# Mutating a minibinder against the methyltransferase RlmH

The target is ribosomal RNA large subunit methyltransferase H (RlmH), a bacterial enzyme that methylates ribosomal RNA. The binding site spans several helices and nearby loops, mixing hydrophobic side chains with charged and polar ones.

Target sequence: MEIILLVVGHTHVDYAQKGLADFSKRLSHYGKFRTESVRDRAAQQAFLKPGDLLVLLDERGKHLKSIEFAAQLQKWMNAGPKRLVFAVGDAFGFDPDFRGMAHYELALSKMTFPHDLVRLLFAEQLYRAFAILRNEPYHHEG

The starting binder has 66 residues in three helices: SEESEEAQELKESFISILKHLGGDEKDAEEFLEEYVEYAKENGDPEQLKELEELFLEILEEIRKLR

Structure prediction before any mutation:
Amino acid sequence: MEIILLVVGHTHVDYAQKGLADFSKRLSHYGKFRTESVRDRAAQQAFLKPGDLLVLLDERGKHLKSIEFAAQLQKWMNAGPKRLVFAVGDAFGFDPDFRGMAHYELALSKMTFPHDLVRLLFAEQLYRAFAILRNEPYHHEG
Amino acid sequence: SEESEEAQELKESFISILKHLGGDEKDAEEFLEEYVEYAKENGDPEQLKELEELFLEILEEIRKLR
Repeated sequence: MEIILLVVGHTHVDYAQKGLADFSKRLSHYGKFRTESVRDRAAQQAFLKPGDLLVLLDERGKHLKSIEFAAQLQKWMNAGPKRLVFAVGDAFGFDPDFRGMAHYELALSKMTFPHDLVRLLFAEQLYRAFAILRNEPYHHEG
Repeated sequence: SEESEEAQELKESFISILKHLGGDEKDAEEFLEEYVEYAKENGDPEQLKELEELFLEILEEIRKLR
């Protein structure tokens, strides 16, 4: 199974580029993880394949605490999709057709974020979720 | 409260990001200024107030780590 962060456009802000690369490297320790950048919404929809499990990152979605997100991630991995795809919308969100294909809508926070920051925050939250599932000390490092 | 717990987890995520990137107070300010500018441009006064409070808390925590 591969986990894919599906974004529209490039990451522009330097700290976000560096942070996403760093957490992507850390995530590769747990399994196959990559970011896929597509040109536009049409390309975003075209990226999907049969058997993908699609999760939208959307502030209107369900907010999960870190422990709850880790449990939900385990459920998705146990379902055994070939690809677990987390999608970030563009500045205007998602097309209704693409939204209708989603299996879940996840909110990283009740607050909204610029897209570069959403990418970085997601990577950190995903890493934290794996650390929780593996009983590793990352979540305890207050 | 549930709102306080969510804000605390978000703060912890940002602090962890900055710690792992080796960031300092200036990096934290640059990171957070983009979000403040985004909130100003998108016109949500309630979100801007929440962001400014979070910004100050994150900077305070980063200063303690030095």

All structures and binding effects here come from computation rather than experiment. Each variant is built on the best design so far, called the baseline, and compared with it.

## Glu6Gln/Ser16Phe

This variant's predicted affinity sinks below the baseline. Originally, binder Glu6 hydrogen-bonds to target His63 and forms a salt bridge with Lys110, while binder Ser16 hydrogen-bonds to target Tyr138. The mutations remove a charge and a hydroxyl, but the variant cannot be placed reliably on the target, so the cause is uncertain.

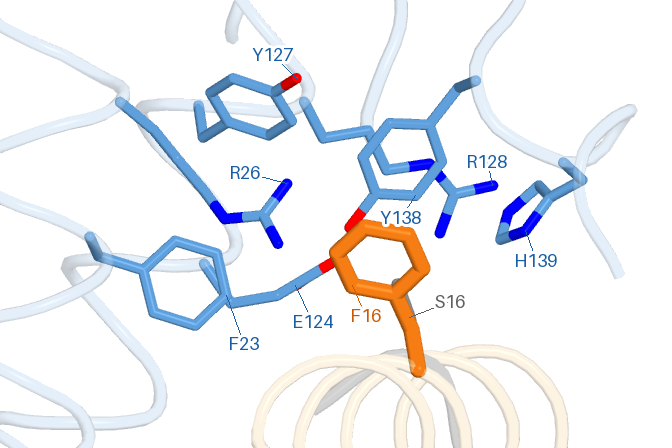
Ser16Phe is shown with the old side chain in gray, the new one in orange, and target residues, including Glu124 and Tyr138, in blue. Each close-up shows one of several predicted models, with close polar atoms joined by dashes; some don't hold up in repeat predictions, and the text doesn't count them.

## Ile17Gln/Phe31Ala

The prediction for this pair is sharply reduced binding. In the baseline, binder Ile17 rests against target Phe23, Leu120 and Glu124, and binder Phe31 against target Tyr15 and Leu117. No dependable model of the new complex emerges, though making one side chain polar and truncating the other plausibly costs hydrophobic packing.

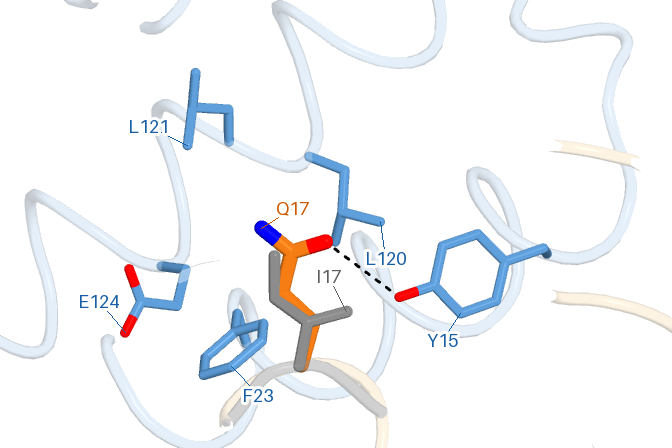
Ile17Gln is shown with target Phe23, Leu120, Leu121 and Glu124.

## Phe31Ile/Tyr38His

Modelled with the target, this variant appears to be a stronger binder. Ile31 keeps the phenylalanine's contacts with target Tyr15 and Leu117, suggesting that an aromatic ring is unnecessary there. Binder Tyr38 lies against target Pro114; histidine preserves that contact, reaches Phe113 and hydrogen-bonds to Thr112.

A better fit to this target loop may explain the gain, although neither mutation is tested alone. Both enter the baseline.

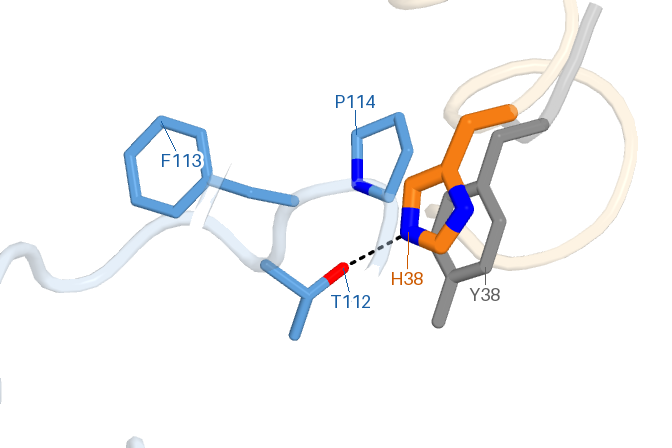
Tyr38His is shown with target Thr112, Phe113 and Pro114.

## Glu12Asp/Ser13Asn/His20Arg/Glu34Tyr

Computed affinity falls far below the baseline. Shortening binder Glu12 loses its salt bridge to target Arg128. Binder Arg20 gains a salt bridge with target Glu141, but brings positive charge close to Arg26, which the histidine contacts in the baseline.

Binder Asn13 retains a hydrogen bond to target Glu124, while binder Tyr34 gives up one to target Tyr15 and packs against other neighbors. Lost polar contacts and charge repulsion could both contribute.

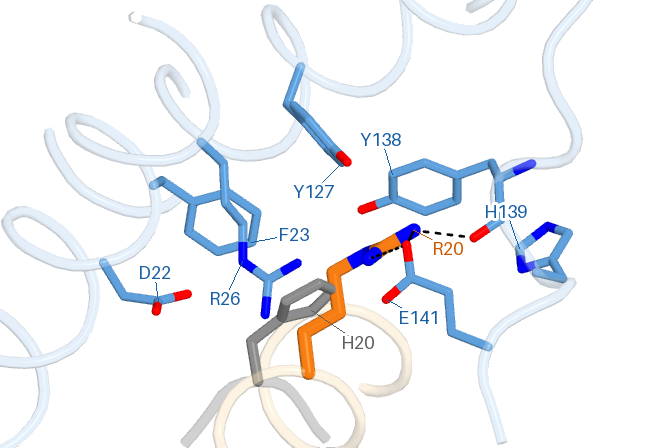
His20Arg is shown with target Phe23, Arg26, Tyr138 and Glu141.

## Glu34Asp/Tyr35Ala

Here the prediction is greatly enhanced binding. On the binder's second helix, Asp34 keeps the glutamate's hydrogen bond to target Tyr15. Binder Tyr35 touches the target loop from Met111 to Pro114, plus Leu117, whereas alanine touches only Phe113.

Despite that loss, binder His38 now packs against target Thr112, and binder Asn42 gains a hydrogen bond to it. Perhaps removing the bulky ring lets the helix settle against the loop, though Asp34 may share the credit. Both mutations are carried forward.

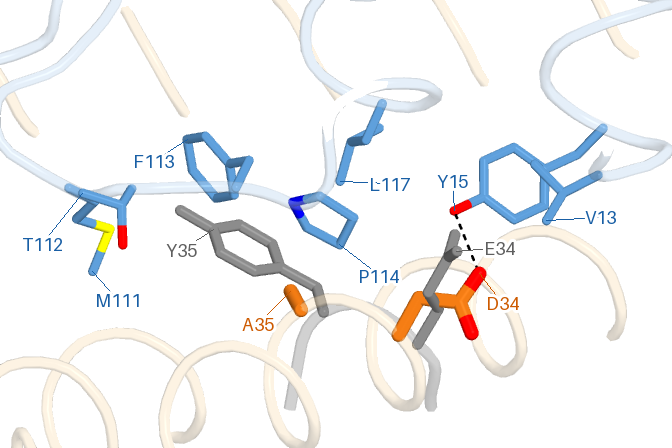
Tyr35Ala and Glu34Asp are shown with target Tyr15, Leu117 and the Met111 to Pro114 loop.

## Glu6Gln/Asn42Lys

In the modelled complex, this variant seems to bind about as well as the baseline, which stays in place. Binder Gln6 still touches target His63 but loses the hydrogen bond and the Lys110 contact. Binder Lys42 only grazes target Thr112, the asparagine's hydrogen-bond partner. These polar contacts look dispensable, possibly because water can replace them.

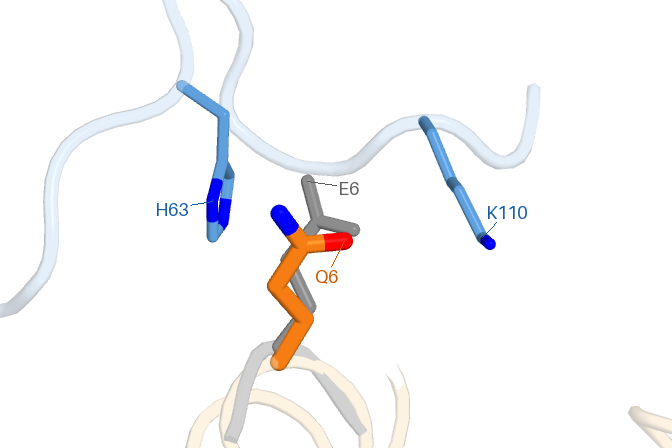
Glu6Gln is shown with target His63 and Lys110.

## Ala35Phe/Glu50Met

Predicted affinity drops below the baseline. Binder residue 50 contacts target Met111 as either glutamate or methionine. Binder Phe35 adds target Met111 and Leu117 to alanine's Phe113 contact, but binder Phe14 loses its own hold on Phe113. This fits the idea that a ring at position 35 crowds the interface.

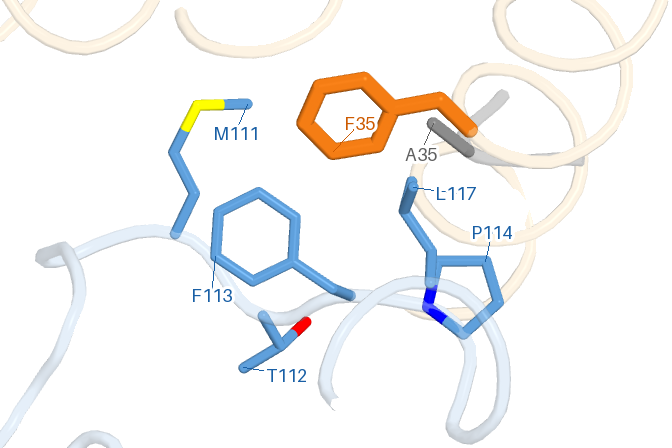
Ala35Phe is shown with target Met111, Phe113 and Leu117.

## Leu21His/Glu30Val

The computed verdict is reduced binding. Binder His21 keeps leucine's contact with target Lys18 and adds a hydrogen bond to the Gly19 backbone. Binder Val30, like the glutamate, touches target Tyr15. These local contacts do not explain the decline, but elsewhere binder Ile17 leaves target Phe23, and binder His38 loses its hydrogen bond to target Thr112.

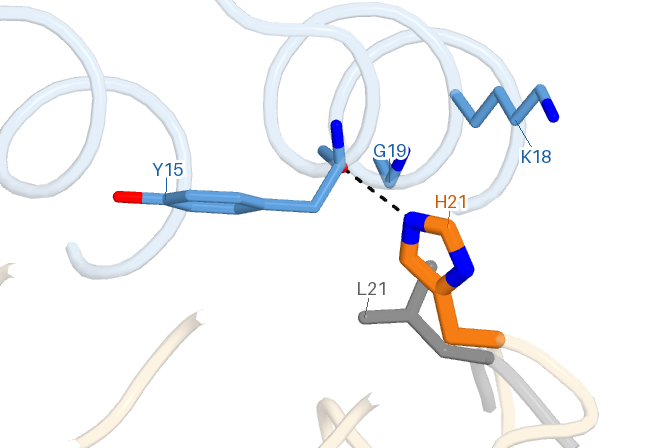
Leu21His is shown with target Tyr15, Lys18 and Gly19.

## His38Val/Gln47Ile

Modelled against the target, this variant looks like a much weaker binder. In the baseline, binder His38 hydrogen-bonds to target Thr112, and binder Gln47 to that residue's backbone. Neither new side chain can do so: Val38 keeps only some loop packing, and Ile47 makes no lasting contact. Binder Asn42 also loses its bond to Thr112, suggesting that this loop needs some polar partners.

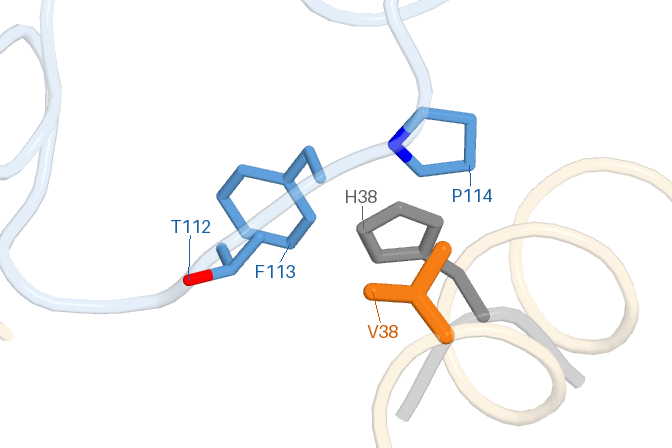
His38Val is shown with target Thr112, Phe113 and Pro114.

## Glu6Gln/Glu9Leu/Glu50Thr/Leu51Ile

Expected affinity stays roughly level, so the baseline is unchanged. Binder Leu9 gives up glutamate's hydrogen bonding to target Ser66, and binder Gln6 keeps only its packing against target His63. Binder positions 50 and 51 still meet target Met111. A salt bridge gained between binder Glu12 and target Arg128 may offset the losses.

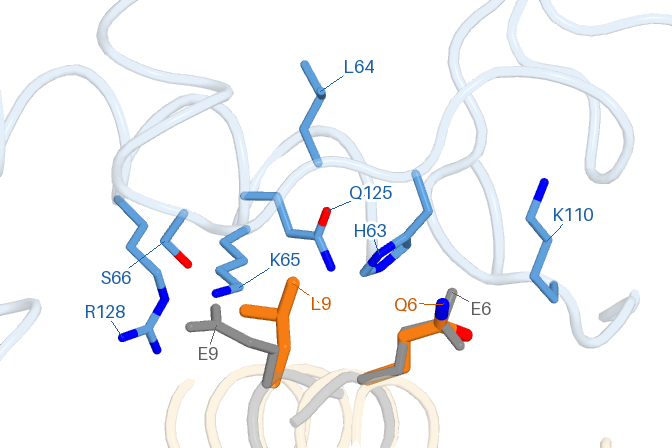
Glu9Leu and Glu6Gln are shown with target His63, Lys65, Ser66 and Lys110.

## Leu10Gln/Ser13Asp

This pair is predicted to reduce binding severely. Binder Leu10 nestles against target Ser109, Phe113 and Leu121, and glutamine trades that packing for a hydrogen bond to Ser109.

Binder Ser13 hydrogen-bonds to target Glu124, whereas aspartate puts a like charge beside it. Asp13 also finds partners in target Gln125 and Arg128, but these apparently cannot make up for the repulsion and lost packing.

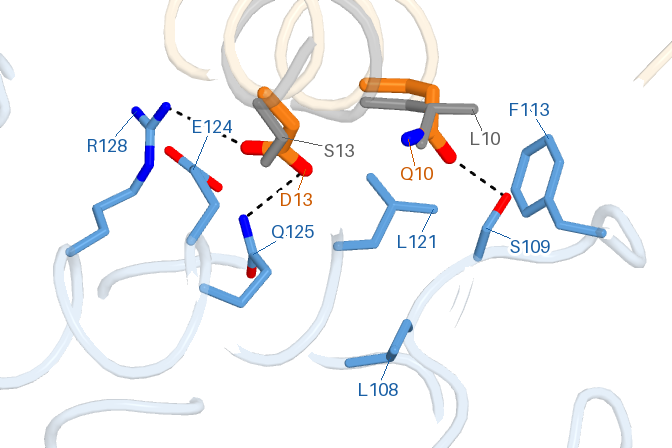
Leu10Gln and Ser13Asp are shown with target Ser109, Phe113, Leu121, Glu124 and Arg128.

## Leu10Pro/Gln47Ser

As modelled, this variant seems a far weaker binder. Pro10 exchanges leucine's contacts for one with target Met111, and proline may also distort the binder's first helix. Binder Ser47, shorter than glutamine, loses the hydrogen bond to the target's Thr112 backbone. Either change could be costly.

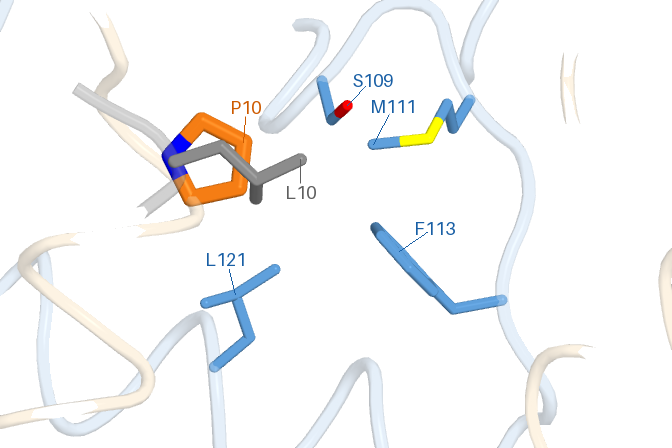
Leu10Pro is shown with target Ser109, Met111, Phe113 and Leu121.

## Lys19Leu/Asp27Ile/Asn42Lys/Leu48Ile

Predicted affinity rises above the baseline. Binder residue 27 swaps a salt bridge with target Lys18 for packing against Tyr15, whose ring suits a hydrophobic neighbor. Binder Leu19 only brushes target His140, Lys42 drops the hydrogen bond to target Thr112, and binder position 48 still has no stable target contact.

Elsewhere, binder Leu10 and His20 gain contacts with target Met111 and His140, respectively. Ile27 is a plausible contributor, but its effect is not isolated. All four mutations join the baseline.

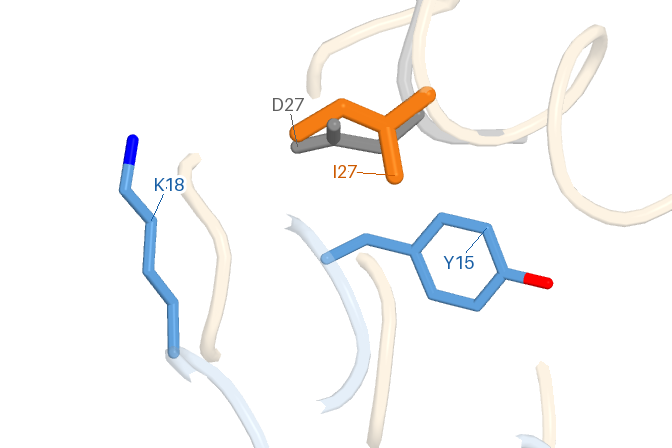
Asp27Ile is shown with target Tyr15 and Lys18.

## Glu6Gln/Asp24Glu

The prediction is essentially no change in binding, and neither mutation is kept. Binder Gln6 replaces the salt bridge to target Lys110 with a hydrogen bond to His63, perhaps an even trade. Residue 24 sits in a binder loop and does not engage the target steadily in either form.

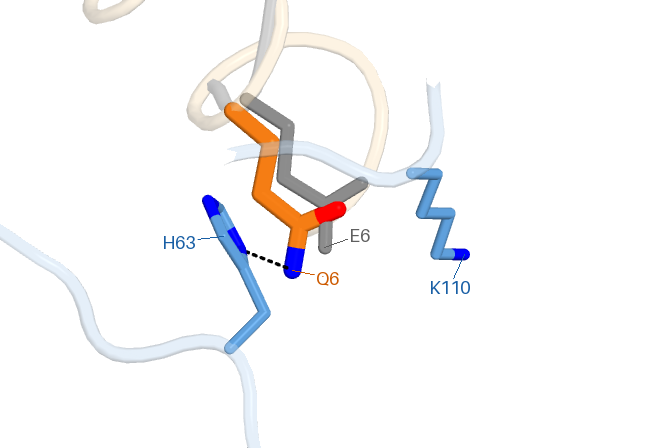
Glu6Gln is shown alongside target His63 and Lys110.

## Leu10Gly/Ser13Phe

In the computed complex, this variant appears to bind much more weakly. Glycine removes binder Leu10's packing against target Met111, Phe113 and Leu121, and tends to destabilize helices. Binder Phe13 reaches target Leu121 but cannot supply serine's hydrogen bond to Glu124. The added ring apparently does not compensate.

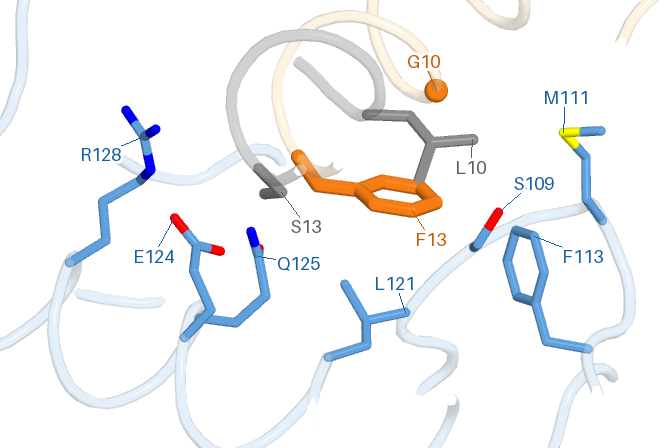
Ser13Phe and Leu10Gly are shown with target Met111, Phe113, Leu121 and Glu124.

## Glu6Gln/Lys40Arg

Computed affinity remains about level with the baseline, which is retained. Binder Gln6 again loses target Lys110 and hydrogen-bonds to His63, while binder position 40 has no persistent target contact before or after. Since Glu6Gln recurs in neutral variants, Ser16Phe is the likelier cause of the first variant's decline, although the baseline differs.

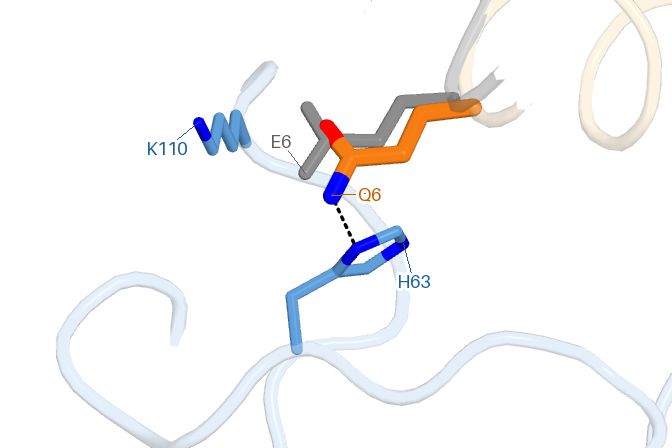
Glu6Gln is shown next to target His63 and Lys110.

## The resulting design

The best design comes from the Lys19Leu/Asp27Ile/Asn42Lys/Leu48Ile variant, which also inherits Phe31Ile/Tyr38His and Glu34Asp/Tyr35Ala. It is predicted to bind far better than the starting design, with a confidently modelled interface.

Its sequence: SEESEEAQELKESFISILLHLGGDEKIAEEILEDAVEHAKEKGDPEQIKELEELFLEILEEIRKLR

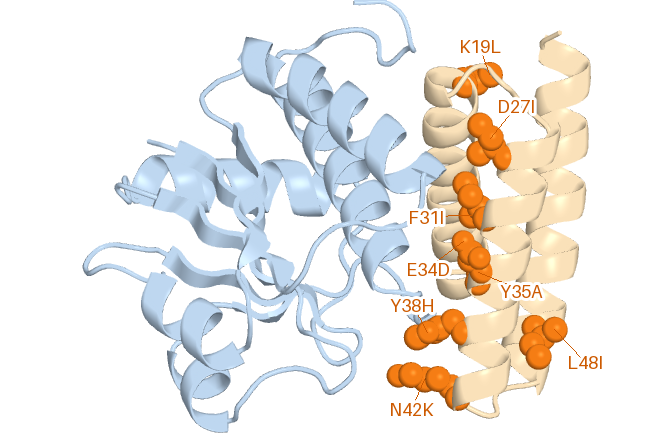
The whole complex is shown with the target in pale blue, the binder in pale orange and the mutated side chains as orange spheres.

## What this target wants from a binder

On the binder's first helix, the predictions favor a hydrophobic stripe of Leu10, Phe14 and Ile17, facing target Phe23, Phe113, Leu117, Leu120 and Leu121. Beside it, they favor small hydrogen-bonding side chains: Ser13 for target Glu124, and Ser16 for target Glu124 and Tyr138.

On the other helices, they favor aliphatic Ile27 and Ile31 and hydrogen-bonding Asp34 around target Tyr15. The target's Met111 to Pro114 loop is best matched by small Ala35 and polar His38 and Gln47. Binder positions 6, 9 and 42 appear more tolerant.

The predictions disfavor polar or helix-breaking replacements in the hydrophobic stripe, aromatic rings at binder positions 13, 16 and 35, like charges beside target Glu124 or Arg26, and stripping target Thr112 of its polar partners. Because every variant combines mutations, these preferences for individual positions remain inferences.